Designing a nanobody against a Komagataella Sen15 protein

A leucine at the end of a helix, just before the chain turns into a loop, marks one surface of the target, the tRNA-splicing endonuclease subunit Sen15 domain-containing protein from Komagataella. All structures and binding outcomes here are computed predictions, and experiments might show something different.

Target sequence: MSLLDVVQTNLEHFHFWTHVNILDDFVIQGYPKESLTKNTAQDTLEFVYPAHISQNLSLSDIEGIFNRIDRLLGVRPKRIVIGVVTDDGSVVYYFAHEGLIKPSKV

Starting nanobody: QVQLQESGGGLVQAGGSLRLSCAASGSTSSISAMGWYRQAPGKEREFVAAIKRDGSTNYADSVKGRFTISRDNAKNTVYLQMNSLKPEDTAVYYCAVVRRTGGIKRYWGQGTQVTVSS

This is the structural model for those sequences.
């Protein structure tokens, strides 16, 4: 089961995200059950990059994720979510802005 | 709030060409990008091409040099010229538009079948 599959299942089954799709074998996109932050419109498309807990994501890695989403969608999101998969298959979520990472709820 | 109508699909021989069109209607003033995705049976929907309002374009590596995306901003219509078609291009092609009105919203068309026979 890939990291993409683990995170997709977690978002759909445990967090009840809707319209969940895998984009270009790279990120999961979808609509959270409710807005992830209070200043985000309720029907905003969110993007989740799956990573293993052992991965070290640099700032340039994060920039590359934003660039690829921009290329694929034709629009750059203001932030994304990183779904960190632990060895027991649980997923911890963080917000990433260009140059900044914060804990996230989903 | 945005409705999309694709056209131009069909059956074509390998090496042939097709031109897809997609007209957007409804709340179109905030459309920032338009594009095409495709889905073959048993596969995930994959990116093909996108064009921003400023005319800049992006293509999947598998179609680069063979496909050309363009848009008519006045008609809110996006086109995909597909040349040198291969059997692996066989898929349902979906038009997509992206609006930015505080957050990103994406709308999908119903799809048009493209079948490339060898």
């Amino acid at each position: 089961m890939s990291l993409l599959d683990v995170v997709q299942t977690n978002l759909e089954h445990f967090h009840f995200w809707t319209h969940v799709n895998i984009l270009d074998d790279f990120v999961i996109q979808g609509y959270p059950k409710e807005s992830l932050t209070k200043n985000t419109a309720q029907d905003t498309l969110e993007f989740v990059y799956p990573a293993h807990i052992s991965q070290n994501l640099s700032l340039s890695d994060i920039e590359g994720i934003f660039n690829r989403i921009d290329r694929l969608l034709g629009v750059r999101p203001k932030r994304i979510v990183i779904g960190v998969v632990t060895d027991d298959g649980s997923v911890v979520y963080y917000f990433a802005h260009e140059g900044l990472i914060k804990p996230s709820k989903v | 709030q945005v409705q999309l109508q694709e056209s131009g699909g069909g059956l074509v021989q390998a090496g042939g060409s097709l031109r897809l069109s997609c007209a957007a209607s409804g709340s179109t003033s905030s459309i920032s990008a338009m594009g095409w995705y495709r889905q073959a049976p048993g596969k995930e929907r994959e990116f093909v091409a996108a064009i921003k309002r400023d005319g800049s374009t992006n293509y999947a590596d598998s179609v680069k040099g063979r496909f050309t995306i363009s848009r008519d901003n006045a008609k809110n219509t996006v086109y995909l010229q597909m040349n040198s078609l291969k059997p692996e291009d066989t898929a349902v092609y979906y038009c997509a538009v992206v609006r930015r009105t505080g957050g990103i919203k994406r709308y999908w068309g119903q799809g048009t079948q493209v079948t490339v026979s060898s």

Residues are numbered sequentially along each chain, without an antibody scheme. Each step makes one or two swaps in the parent, the best nanobody so far.

What does R106→V do in the binder's CDR3 loop? Predicted affinity decreases. A long, positive side chain becomes short and nonpolar, but neither version is placed reliably on the target, so contacts cannot explain the loss.

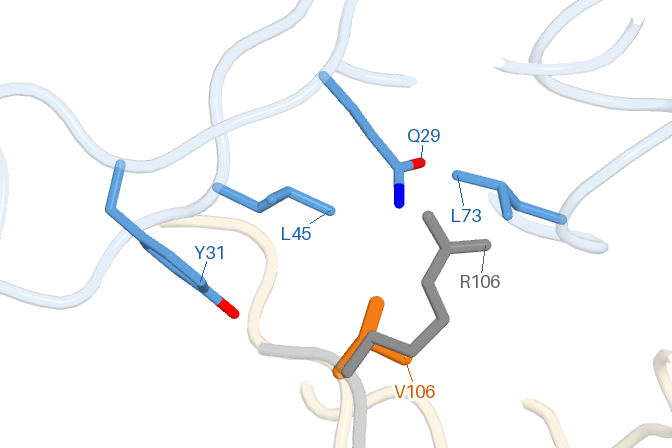
R106→V is shown with the old side chain in gray, the new one in orange and target Q29, Y31, L45 and L73 in blue. Here and below, any dashes link polar atoms that lie close in one sampled model; a bond that most other predictions lack is treated as absent in the text.

How does R100→F, also in CDR3, fare? It scores below the parent. Trading charge for an aromatic ring leaves the binding position uncertain.

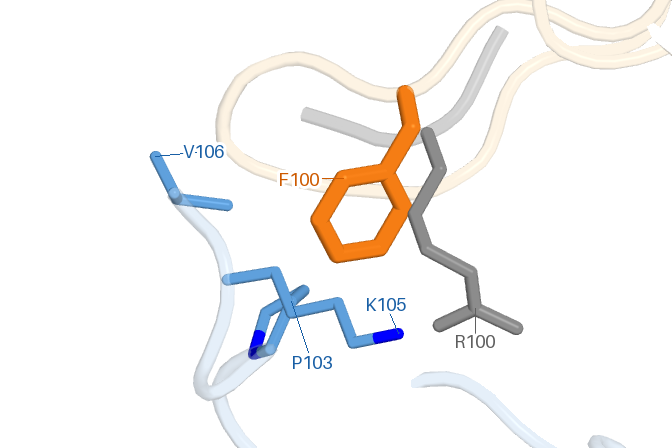
R100→F appears with target P103, K105 and V106, the old binder overlaid on the new pose.

What comes of pairing V98→I/R106→Q? Computed binding goes down. CDR3 gains a little bulk and sheds a charge, still without a dependable pose, and the two effects cannot be separated.

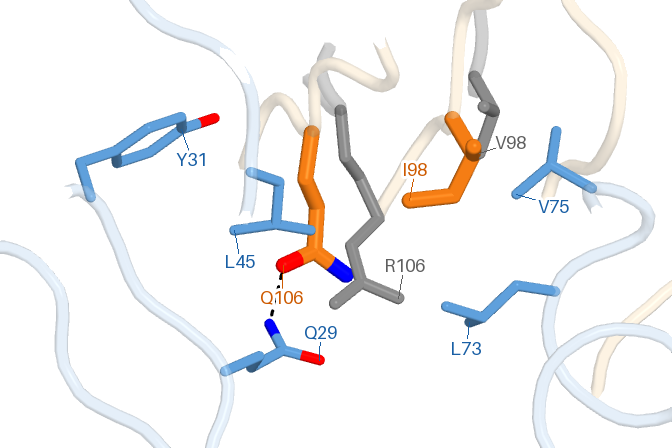
V98→I/R106→Q is drawn with target Q29, Y31, L45, L73 and V75.

What happens with I104→A? The result is a predicted loss. Most of a hydrophobic CDR3 side chain is removed, though the model is too uncertain to say what it touched.

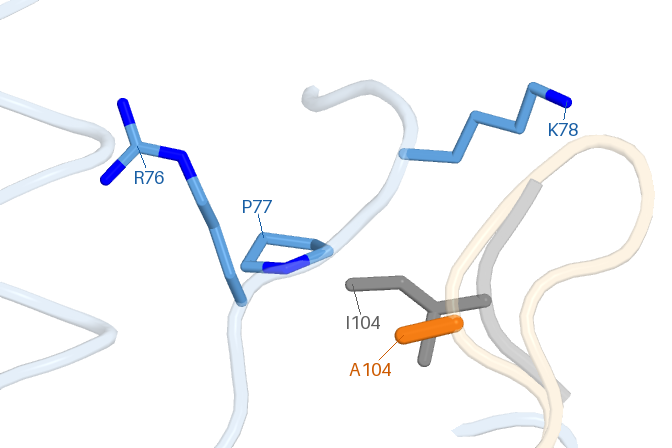
I104→A appears with target R76, P77 and K78, the old binder overlaid on the new pose.

How does the neighboring swap K105→N compare? It scores below the parent. A shorter, neutral amide replaces the lysine, and the nanobody's placement remains unresolved.

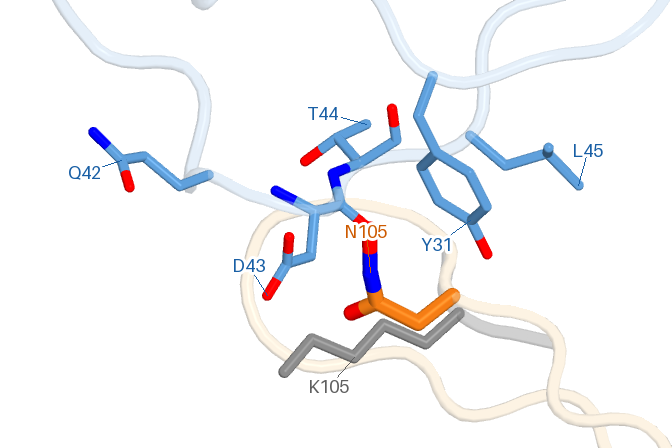
K105→N is shown with target Y31, Q42, D43, T44 and L45.

What follows from N58→T/R100→F, spanning CDR2 and CDR3? Predicted affinity decreases. Phenylalanine at 100 loses with the threonine as it does without it, and there are no trustworthy contacts to interpret.

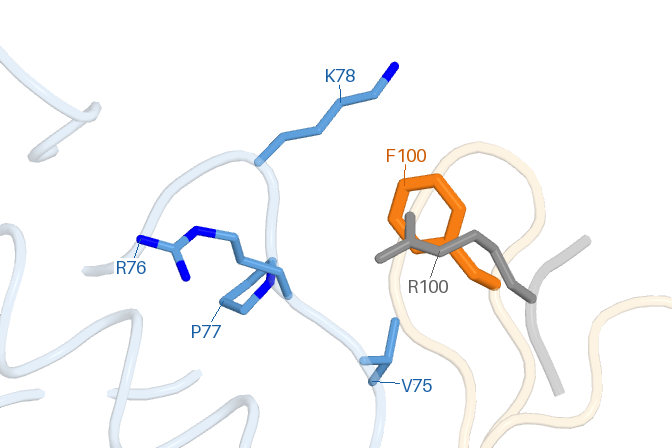
R100→F is drawn with target V75, R76, P77 and K78.

What does I104→W do? Computed binding goes down, again with no settled pose. Both shrinking and enlarging this isoleucine have now lost, and the starting nanobody is still the parent.

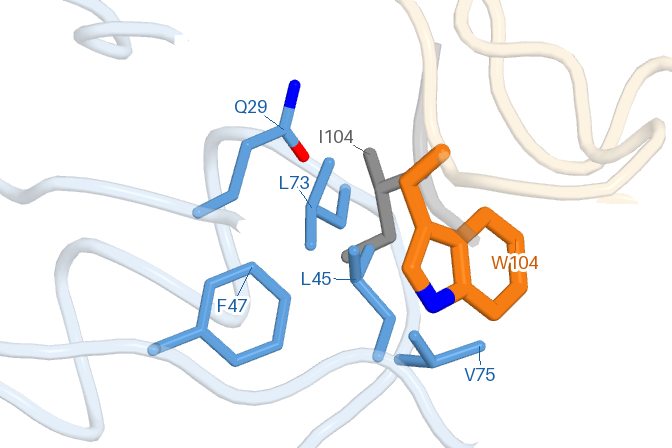
I104→W appears with target Q29, L45, F47, L73 and V75, the old binder overlaid on the new pose.

How does A50→L in CDR2 fare? Predicted affinity increases, and this design becomes the parent. Where the alanine version had no clear placement, the nanobody now settles with its L50 against target L72, L73 and G74. The longer side chain probably reaches a hydrophobic patch at the helix end that a lone methyl group cannot cover.

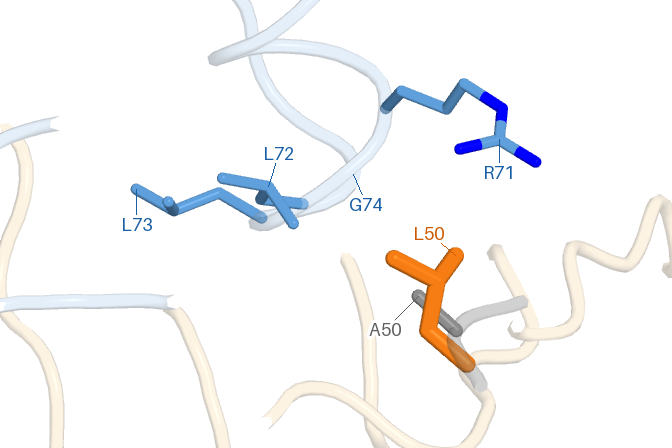
A50→L is shown with target R71, L72, L73 and G74.

What comes of A33→S/R100→Q? The pair scores above the parent and is kept. In CDR1, A33 rested against target G74, whereas S33 hydrogen-bonds to the backbone of target L73. In CDR3, R100 had a hydrogen bond to the backbone of target R76, while Q100 only grazes target V75. The serine's new bond may outweigh the lost one, but neither swap is tested alone.

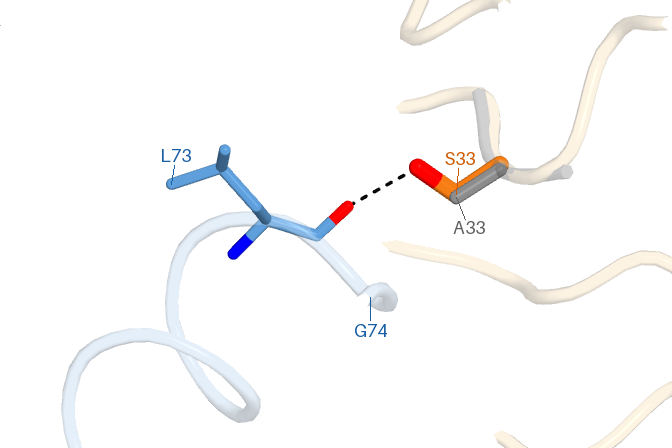
A33→S is drawn with target L73 and G74.

What happens with V98→I/I104→R? There is a large predicted loss, and the pose becomes unreliable. In the parent, V98 touches target L73 and V75, while I104 lies against target L45, V75 and P77 and shares a backbone-to-backbone hydrogen bond with L45. Arginine plausibly fits poorly among these nonpolar groups, although the extra bulk at 98 could contribute.

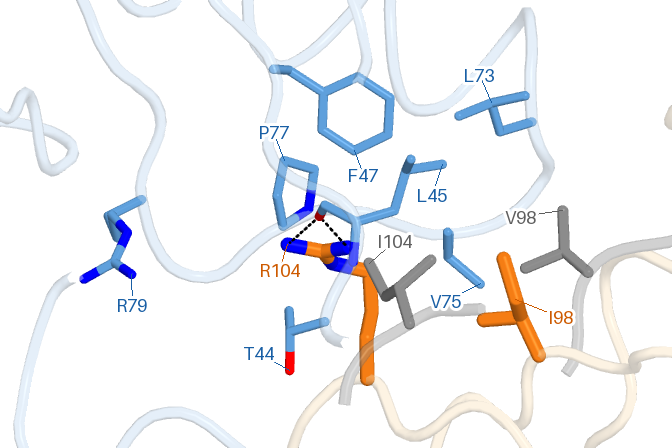
V98→I/I104→R appears with target T44, L45, F47, L73, V75, P77 and R79.

How does S32→R/V98→Y compare? Computed binding goes up, and both swaps carry forward. In CDR1, R32 presses against target V75, which serine only brushed. Y98 keeps valine's contacts with target L73 and V75, reaches L45 and hydrogen-bonds to Q29. A ring with a polar tip seems well suited to this border between nonpolar and polar surface, though the gain belongs to the pair.

The pose also shifts. The binder's framework Y37 moves its hydrogen bond from the target's L72 backbone to Q29, and binder K52 now touches target L73 and bonds to the R71 backbone. Binder F47 and L50 both lose contact with target L72.

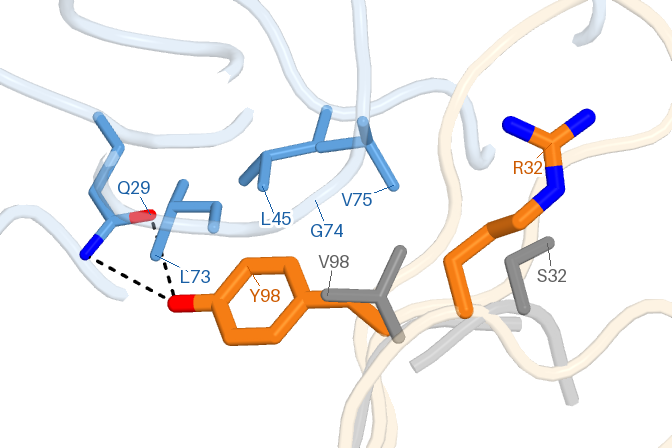
S32→R/V98→Y is shown with target Q29, L45, L73, G74 and V75.

What does S33→D do? Predicted affinity decreases sharply, and the model no longer places the nanobody with confidence. Serine's hydroxyl can donate a hydrogen bond to the backbone of target L73, which a charged aspartate side chain cannot. A larger, negative group is probably also unwelcome near the carbonyl oxygens at a helix end.

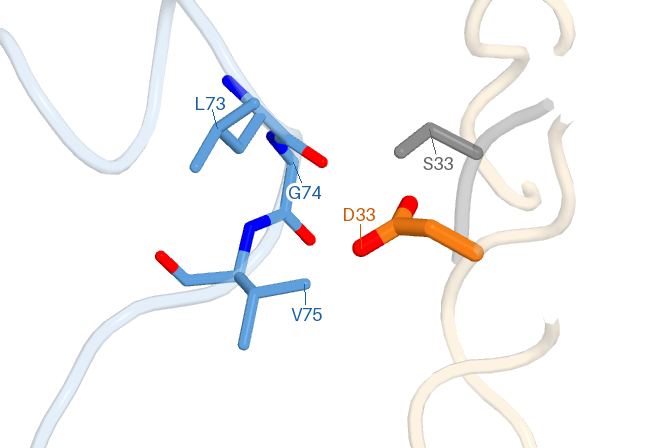
S33→D is drawn with target L73, G74 and V75.

What follows from G103→R/I104→V in CDR3? Computed binding is about level, so the parent stays. Glycine only skimmed target T44, while R103 lies against T44 and K78 and hydrogen-bonds to T40. V104 keeps the backbone bond to target L45 and most of isoleucine's contacts, losing R76. Repulsion may offset the additions, since R103 sits near target R79 and binder E44 now approaches target E12.

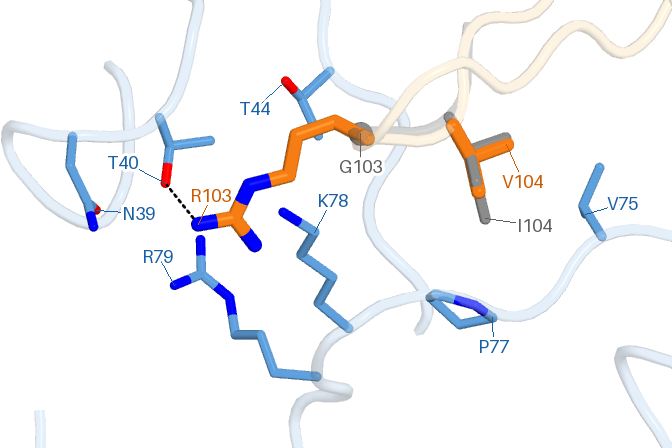
G103→R/I104→V appears with target N39, T40, T44, V75, P77, K78 and R79.

How does S33→V/L50→M fare? It scores below the parent. Methionine touches target L73 as leucine did, and so does valine, but serine's hydrogen bond is gone. Binder N58 also loses its bond to the target's L72 backbone, and Y98 and I104 part from target V75 and R76, respectively. New contacts, from binder R32 to target G74 and binder F47 to target L23 and D24, apparently fail to compensate. The missing hydroxyl is a plausible cause, but methionine may share the blame.

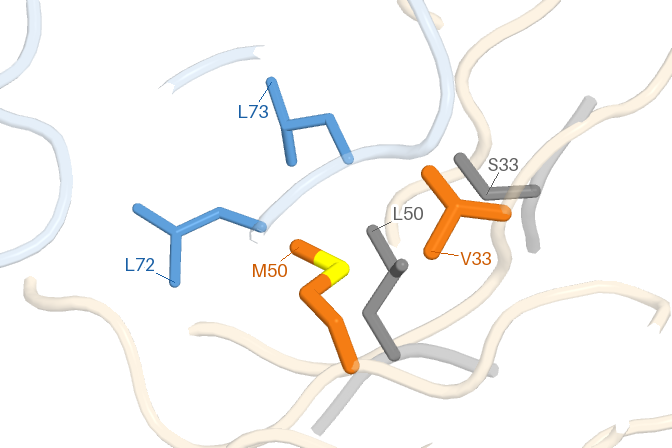
S33→V/L50→M is shown with target L72 and L73.

What happens with R106→L? It brings a predicted gain and joins the parent. Arginine hydrogen-bonded to target N21, Q29 and the H19 backbone. Leucine gives these up, retaining the contact with target L45 and the bond from its own backbone to target Y31. Binder Y37 now nestles against target N21 and L23, while binder N58 loses its bond to the L72 backbone and binder E44 nears target E12.

The contacts alone do not clearly explain the gain. Leucine may make room for Y37 while avoiding the cost of burying a charge. The earlier loss with valine involved a shorter side chain and a parent without a settled pose, so shape and context probably both matter.

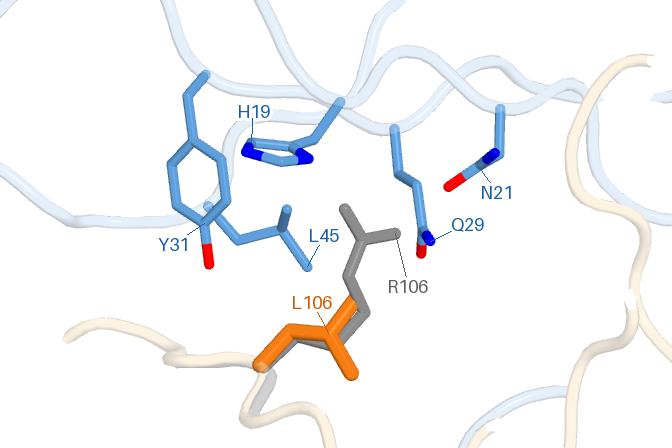
R106→L is drawn with target H19, N21, Q29, Y31 and L45.

What does N58→Y do in CDR2? Predicted affinity is essentially unchanged, and the swap is not kept. Tyrosine preserves asparagine's contact with target L72 and adds both packing and a hydrogen bond with target D24. That bond may do little more than replace bonds to water.

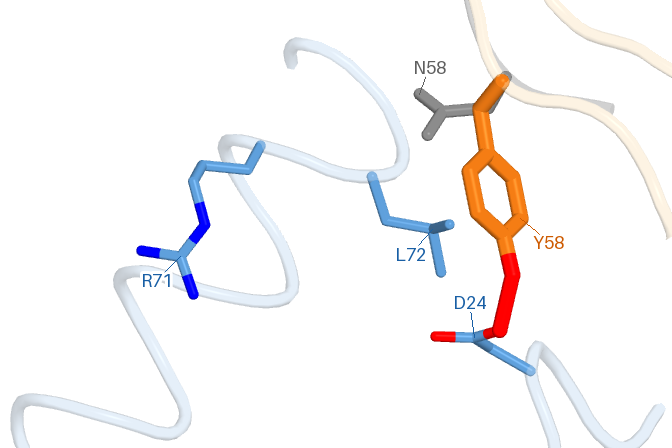
N58→Y appears with target D24, R71 and L72.

How does S33→L/L106→I compare? It scores far below the parent, with no reliable pose. Leucine cannot supply serine's side-chain bond to the target's L73 backbone and may crowd that spot. Isoleucine branches closer to the main chain, which could disturb the contacts of position 106 with target Y31 and L45. Either or both could be responsible.

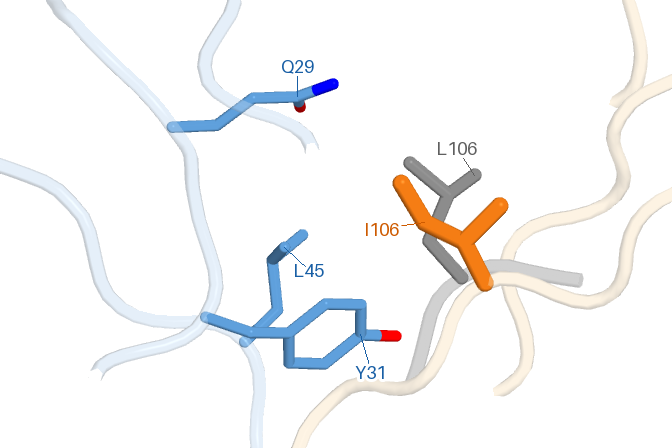
L106→I is shown with target Q29, Y31 and L45.

What comes of L50→A/L106→D? Computed binding goes down steeply, and the nanobody adopts a different pose. L50 lay against target L73, whereas A50 meets F14 and F16. Position 106 leaves target Y31 and L45, with aspartate touching F14 and hydrogen-bonding to H15. Removing both leucines probably strips away hydrophobic support for the parent's pose, consistent with the earlier gain from A50→L alone.

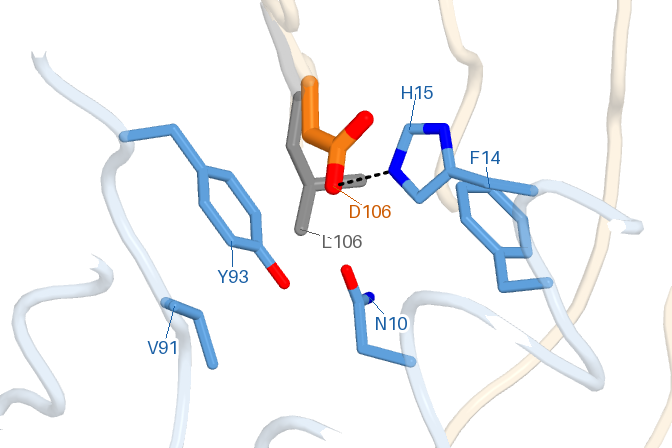
L106→D appears with target N10, F14, H15, V91 and Y93, the old binder overlaid on the new pose.

The best design overall carries S32→R/A33→S/A50→L/V98→Y/R100→Q/R106→L. It scores far above the starting nanobody in predicted binding, and its interface is modelled with confidence.

Final sequence: QVQLQESGGGLVQAGGSLRLSCAASGSTSSIRSMGWYRQAPGKEREFVALIKRDGSTNYADSVKGRFTISRDNAKNTVYLQMNSLKPEDTAVYYCAVYRQTGGIKLYWGQGTQVTVSS

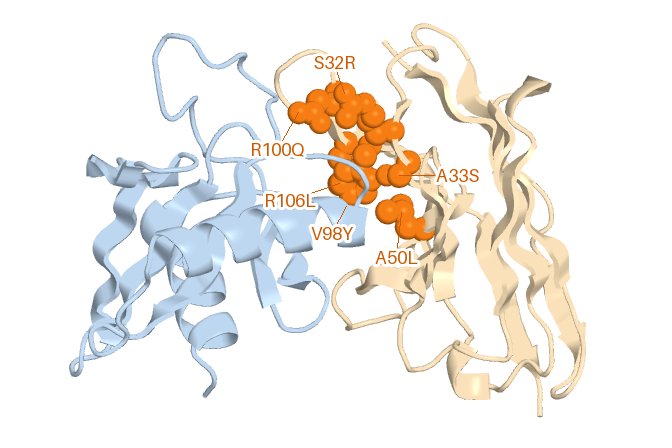
The whole final complex shows the target in pale blue and the binder in pale orange, with side chains that differ from the start as orange spheres.

The predictions favor a binder that covers the target's hydrophobic L45, L73, V75 and P77 while hydrogen-bonding to nearby backbone. Leucines at binder positions 50 and 106 have the clearest support, since each brings a predicted gain alone. Position 104 appears to suit a medium-sized, branched, nonpolar side chain, with its backbone paired to target L45. Position 33 favors a small hydrogen-bond donor, serine, facing the target's L73 backbone.

Tyrosine at 98 links the hydrophobic patch to target Q29. Binder R32 and Q100 both lie against target V75, and in the final model Q100 also bonds to the R76 backbone, although all three of these binder residues arrive in paired swaps. Unchanged residues complete the rim, including binder Y37 at target Q29, K52 at the target's R71 backbone and K105 in a salt bridge with target D43.

The predictions argue against aspartate at 33 and, less directly, against larger nonpolar groups there, arginine at 104, and alanine at 50 combined with aspartate at 106. Extra hydrogen bonds from 58 or 103 bring no clear computed benefit in the designs tried, so the models favor preserving the hydrophobic fit and its backbone bonds over simply adding polar contacts.